Biochemist: The target is a SET domain-containing protein-lysine N-methyltransferase, and the site is mostly loops, mixing charged side chains with histidines, cysteines and glycines. How does a nanobody grip something so polar and irregular?

Target: MYRIEDQVYAKETGHYGKSLFAKKSFKKDELVFVAFGPIVNQATKYTIPIDYQLKIDPTRPEGNLCKYICHSCEPNLGIRERTLFVAFKDIEKDEEVTVDYAMLGYEYGNELSGEERICHCGRESCRGKLGCYKELLQNLREKYRGYISDYLLKI

Starting nanobody: QVQLVESGGGLVQPGGSLRLSCAASGFTSDNYVLGWFRQDPGKEREFVAALHWRTGVTAYADSVKGRFTISRDNAKNTLYLQMNNPKPEDTAVYYCARHPINGRKGAKLLPDYWGQGTQVTVSS

Structural biologist: All structures here are predictions, and every binding change is computed from them rather than measured. Numbering is sequential along each chain, not by antibody convention. Every change is in the binder, made on the incumbent, the best design so far.

Biochemist: What does V33->I/T55->N/K105->L do?

Structural biologist: Predicted binding is weaker, and the pose is uncertain. Originally, CDR1's V33 touches target I118 and H120, CDR2's T55 meets target R127 and G128, and CDR3's K105 lies against target Y46, C70 and Y101. Any change could be responsible.

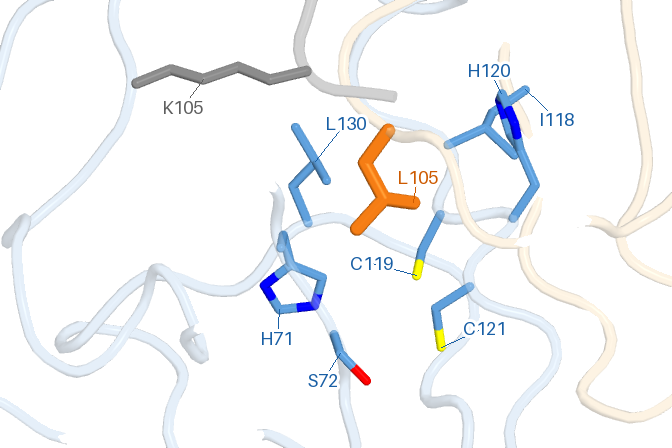
K105->L near target H71, H120 and L130, with the old side chain gray, the new orange and the target blue. Dashes in these pictures mark polar contacts in a single prediction; a bond that most other predictions lack is treated as absent in the text.

Biochemist: And V33->Q/N102->Y/R104->T?

Structural biologist: It is computed to be strongly unfavorable, with no reliable placement. In CDR3, N102 had a backbone hydrogen bond to target H120, and R104 a salt bridge to target E96, which short, neutral threonine cannot reproduce.

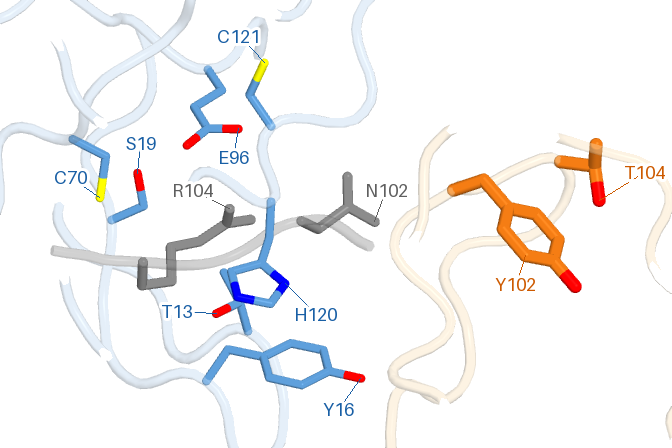
R104->T/N102->Y, laid onto the earlier pose, with target E96 and H120.

Biochemist: What about G103->P/R104->H?

Structural biologist: Predicted binding is stronger, making this the incumbent. H104 trades the salt bridge for a hydrogen bond to target E96 and adds contact with G17 and K18. P103 loses glycine's backbone bond to target H120 but rests against it and bonds to T13. Proline may also stiffen CDR3.

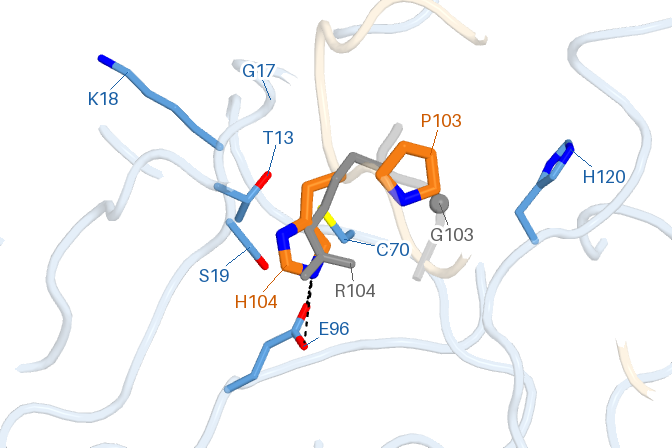
G103->P/R104->H with target T13, E96 and H120.

Biochemist: How does V33->I/K105->R fare?

Structural biologist: It is predicted to be deleterious. I33 keeps valine's partners, while R105 retains lysine's contacts and adds hydrogen bonds to the backbone of target K67 and I69. Binder A107 leaves target H15, but the contacts hardly explain the result.

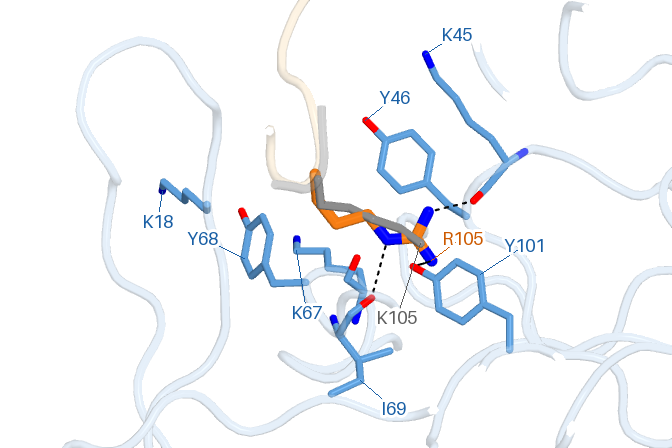
K105->R with target K45, K67 and I69.

Biochemist: And K105->R/L110->R?

Structural biologist: Predicted binding is weaker. R105 makes those added bonds again, and position 110 in CDR3 has no consistent partner before or after. Binder P100 and A107 shift from target H15 to Y16, and H104 loses packing with target E96, which may matter.

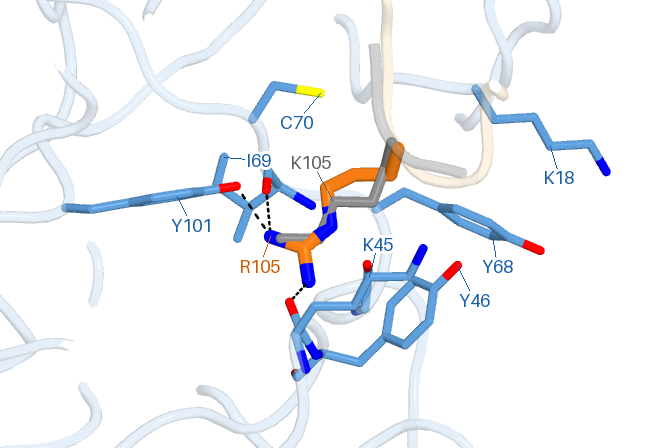
K105->R with target Y46, I69 and C70.

Biochemist: What happens with P100->I/A107->G?

Structural biologist: Predicted binding is much weaker. Both CDR3 residues give up target H15: I100 only grazes target H120, and G107 makes a backbone bond to target Y16. Binder H99 also loses target E115. Removing proline and adding glycine may loosen the loop.

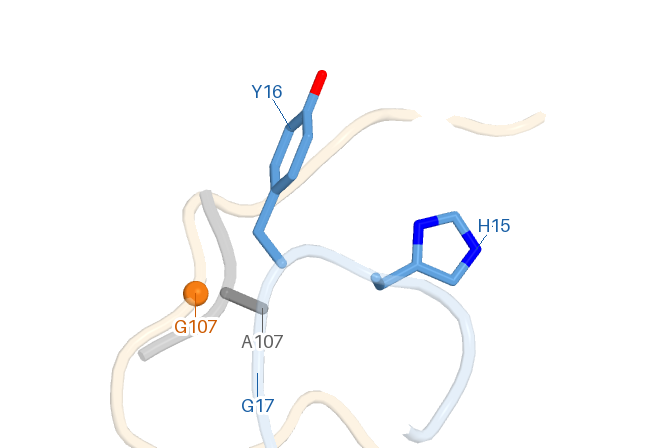
A107->G with target H15 and Y16.

Biochemist: H52->Y/A59->F/P100->Y?

Structural biologist: The set is computed to be highly unfavorable, and no dependable pose emerges. In CDR2, H52 sat against target C126 and G128, and A59 against G114 and I118. Larger rings could crowd these close approaches, and P100 is replaced too.

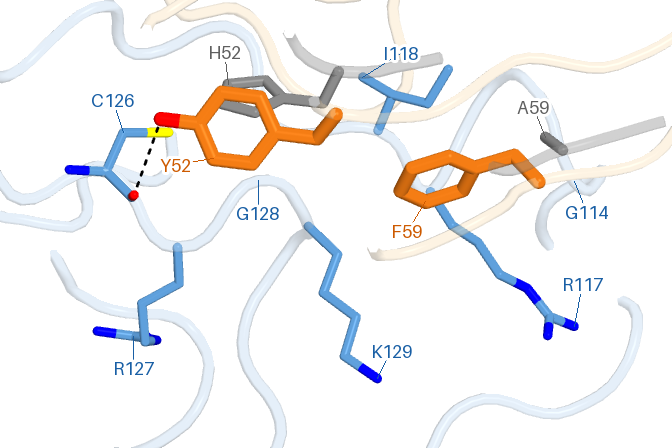
H52->Y/A59->F with target G114, I118 and G128.

Biochemist: How about R54->Y/H99->Q/D112->Y?

Structural biologist: It is predicted to be strongly deleterious, and its placement is doubtful. Tyrosine cannot replace the salt bridge from CDR2's R54 to target E124. In CDR3, H99 had bonded to target E115, while D112 merely brushed target H15.

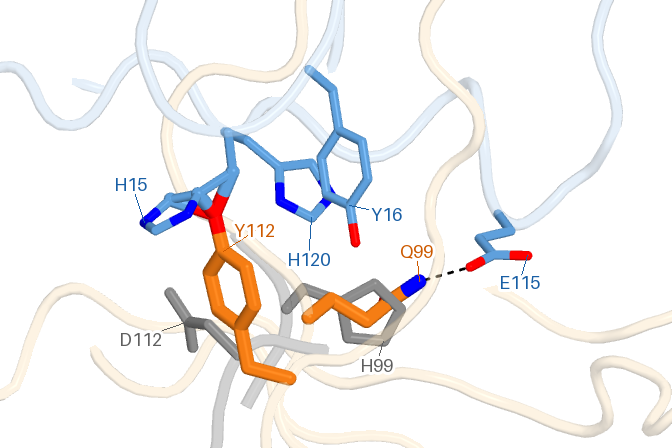
H99->Q/D112->Y with target H15, E115 and H120.

Biochemist: What does R54->K/N102->G/K105->R give?

Structural biologist: Predicted binding is stronger, and it becomes the incumbent. K54 preserves the salt bridge to target E124. G102 adds hydrogen bonding to target H120, perhaps because glycine permits a closer fit. R105 leaves target K45, Y46 and Y101, lying along Y68, I69 and C70. Since R105 also appeared in losing candidates, context seems important.

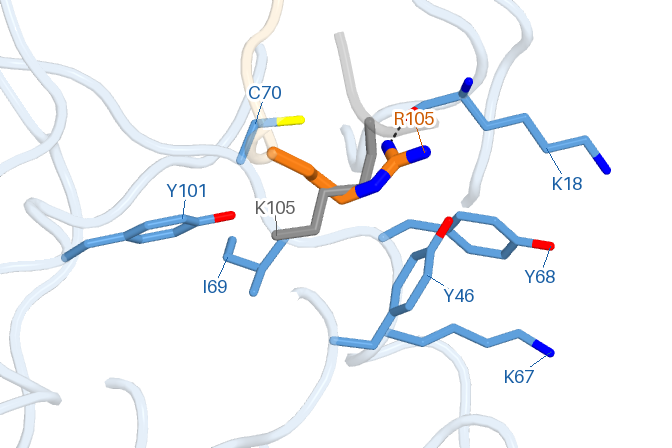
K105->R with target K18, Y68 and C70, the old binder laid onto the new pose.

Biochemist: And H52->M/P100->Q/P103->S?

Structural biologist: This is computed to be unfavorable. M52 keeps histidine's partners, and Q100 adds a hydrogen bond to target H15. But P103 now touches target T13, S19 and C70, and serine retains only C70. Lost packing and proline rigidity may outweigh the gain.

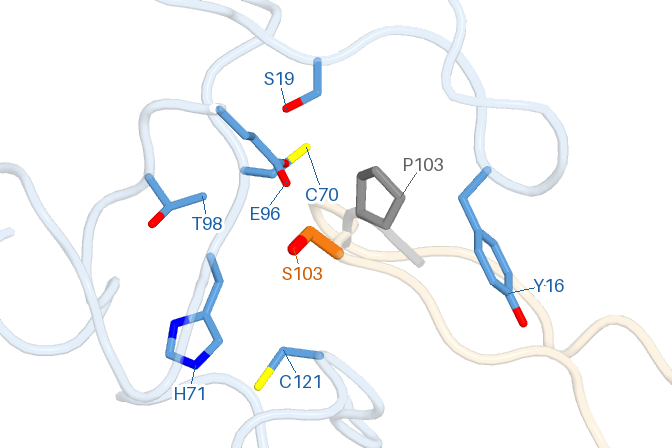
P103->S with target S19 and C70.

Biochemist: What of V33->K/K54->R/G102->S?

Structural biologist: Predicted binding is far weaker, without a trustworthy pose. Arginine at 54 paired with target E124 earlier, so I suspect the others: lysine brings charge beside hydrophobic target I118, and serine may hinder the backbone's approach to target H120.

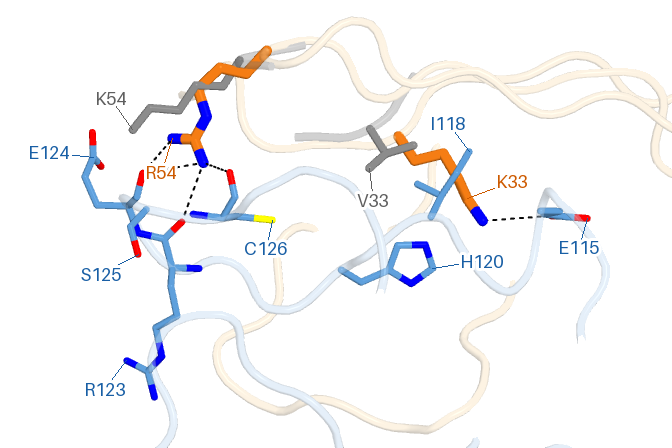
V33->K/K54->R with target I118, H120 and E124.

Biochemist: T55->F/P100->L/G106->L?

Structural biologist: It is predicted to be markedly deleterious. F55 gains target C126, and CDR3's L106 adds packing against target K45, Y46 and Y101. However, L100 loses target Y16, and binder K54 loses its bond to target E124's backbone. Added bulk may displace existing contacts.

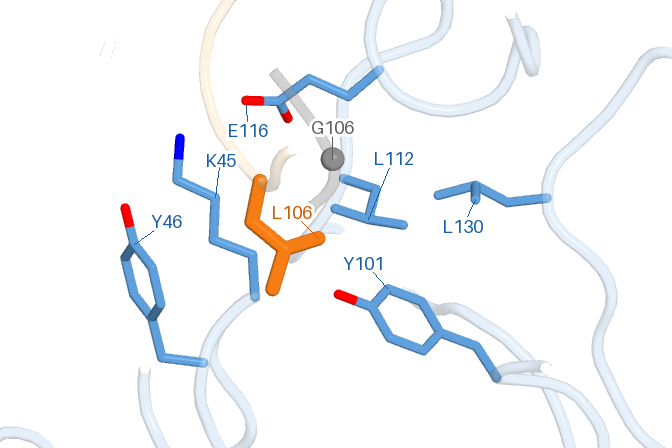
G106->L with target K45, Y46 and Y101.

Biochemist: What about L51->I/T55->K in CDR2?

Structural biologist: Predicted binding is weaker, though contacts scarcely change. Position 51 goes from no regular partner to skimming target I118. K55 keeps threonine's partners, target R127 and G128, so repulsion from that arginine is one possibility.

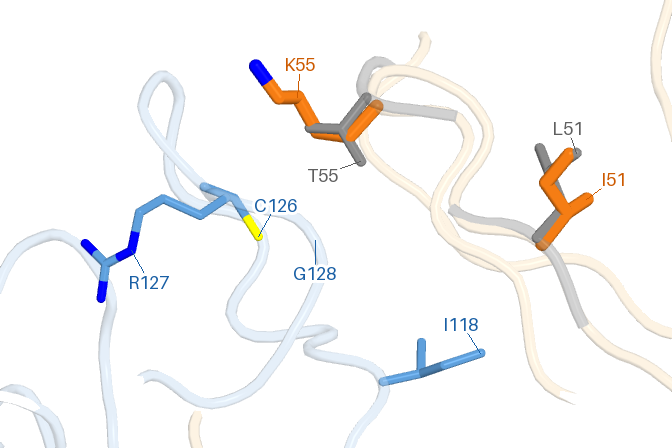
L51->I/T55->K with target I118, R127 and G128.

Biochemist: And H99->I/K108->R/L110->R in CDR3?

Structural biologist: The candidate is computed to be favorable and takes over as incumbent. H99 only brushed target Y16, whereas I99 sits against target H120. R108 stays beside target E115 and E116, suiting its charge. L110 by now contacts target H15 and Y16; arginine drops Y16 but adds a bond to H15's backbone. No single change can take the credit.

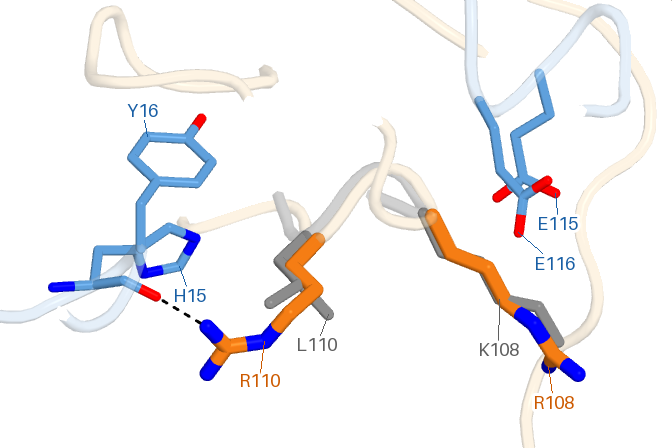
K108->R/L110->R with target H15, E115 and E116.

Biochemist: How does I101->P/G102->N/P103->M do?

Structural biologist: Predicted binding is weaker. I101's contact with target G122 becomes marginal, although N102 keeps the bonds to target H120. M103 exchanges proline's partners for target S72, E96 and C121, and binder P100 loses target H15 and Y16, suggesting a shifted loop.

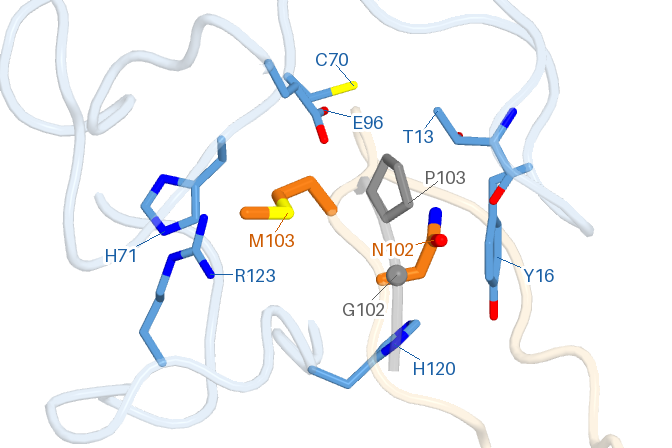
G102->N/P103->M with target Y16, E96 and H120.

Biochemist: T55->I/I99->Y/R105->G?

Structural biologist: It is computed to be very unfavorable. I55 gains target C126 and Y99 bonds to target E115, but G105 forfeits arginine's bond to target K18 and most of its packing along Y68, I69 and C70. That loss plausibly dominates.

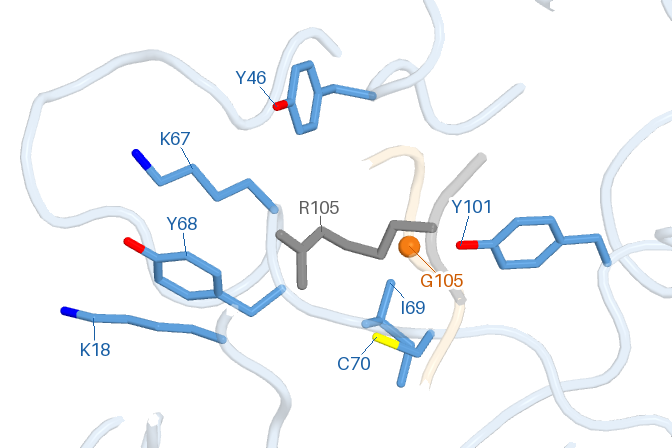
R105->G with target K18, Y68 and C70.

Biochemist: What happens with A59->Y/P103->H?

Structural biologist: Predicted binding is much weaker. Y59 gains no partners over alanine. H103 abandons proline's patch to hydrogen-bond with target S72 and E96, while binder H104 loses target E116 and C119. The new bonds may come at the expense of loop fit.

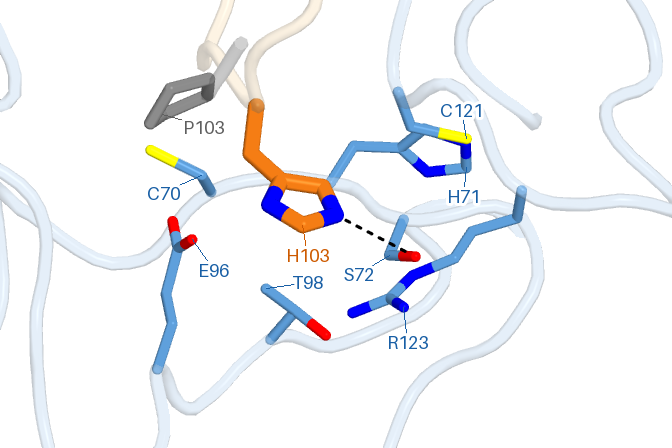
P103->H with target S72, E96 and C121.

Biochemist: And V57->Y/L109->H?

Structural biologist: The pair is predicted to be strongly deleterious. CDR2's Y57 keeps target G128 and K129 and reaches I118, but binder V33 and A59 lose I118, as though pushed aside. CDR3's H109 adds a bond to target E115's backbone, yet puts a polar ring beside I118. Binder I99 also leaves target H120.

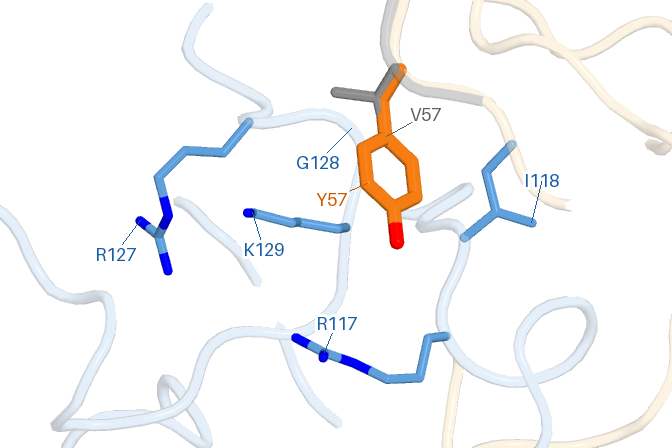
V57->Y with target I118, G128 and K129.

Biochemist: Which design comes out best?

Structural biologist: The one carrying R54->K/H99->I/N102->G/G103->P/R104->H/K105->R/K108->R/L110->R. Its predicted binding is far stronger than the start's, with a confidently modelled interface.

Final nanobody: QVQLVESGGGLVQPGGSLRLSCAASGFTSDNYVLGWFRQDPGKEREFVAALHWKTGVTAYADSVKGRFTISRDNAKNTLYLQMNNPKPEDTAVYYCARIPIGPHRGARLRPDYWGQGTQVTVSS

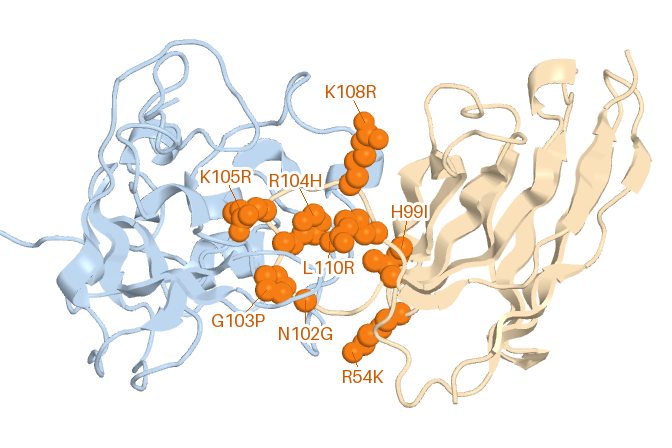
The final complex, with the target pale blue, the binder pale orange and side chains differing from the start as orange spheres.

Biochemist: So what does this target want?

Structural biologist: The predictions favor a CDR3 fitted closely to the target's backbone. Binder G102 bonds to target H120, flanked by P100 against target H15 and Y16 and P103 against T13, Y16, S19 and C70. Binder H104, now away from target E96, bonds to the backbones of H71, E116 and I118.

They also favor aliphatic side chains at binder 33, 59, 99 and 109, around target I118 and H120. Positive residues suit binder 54 and 108, facing target glutamates, while arginines at 105 and 110 reach the backbone of target K18 and H15.

Avoid enlarging binder 52, 55, 57 or 59, replacing V33 or either of those prolines, or stripping the side chain from 105. Changes always came in groups, so these preferences are inferences, but added contacts repeatedly fail to improve predicted binding when existing ones are disturbed.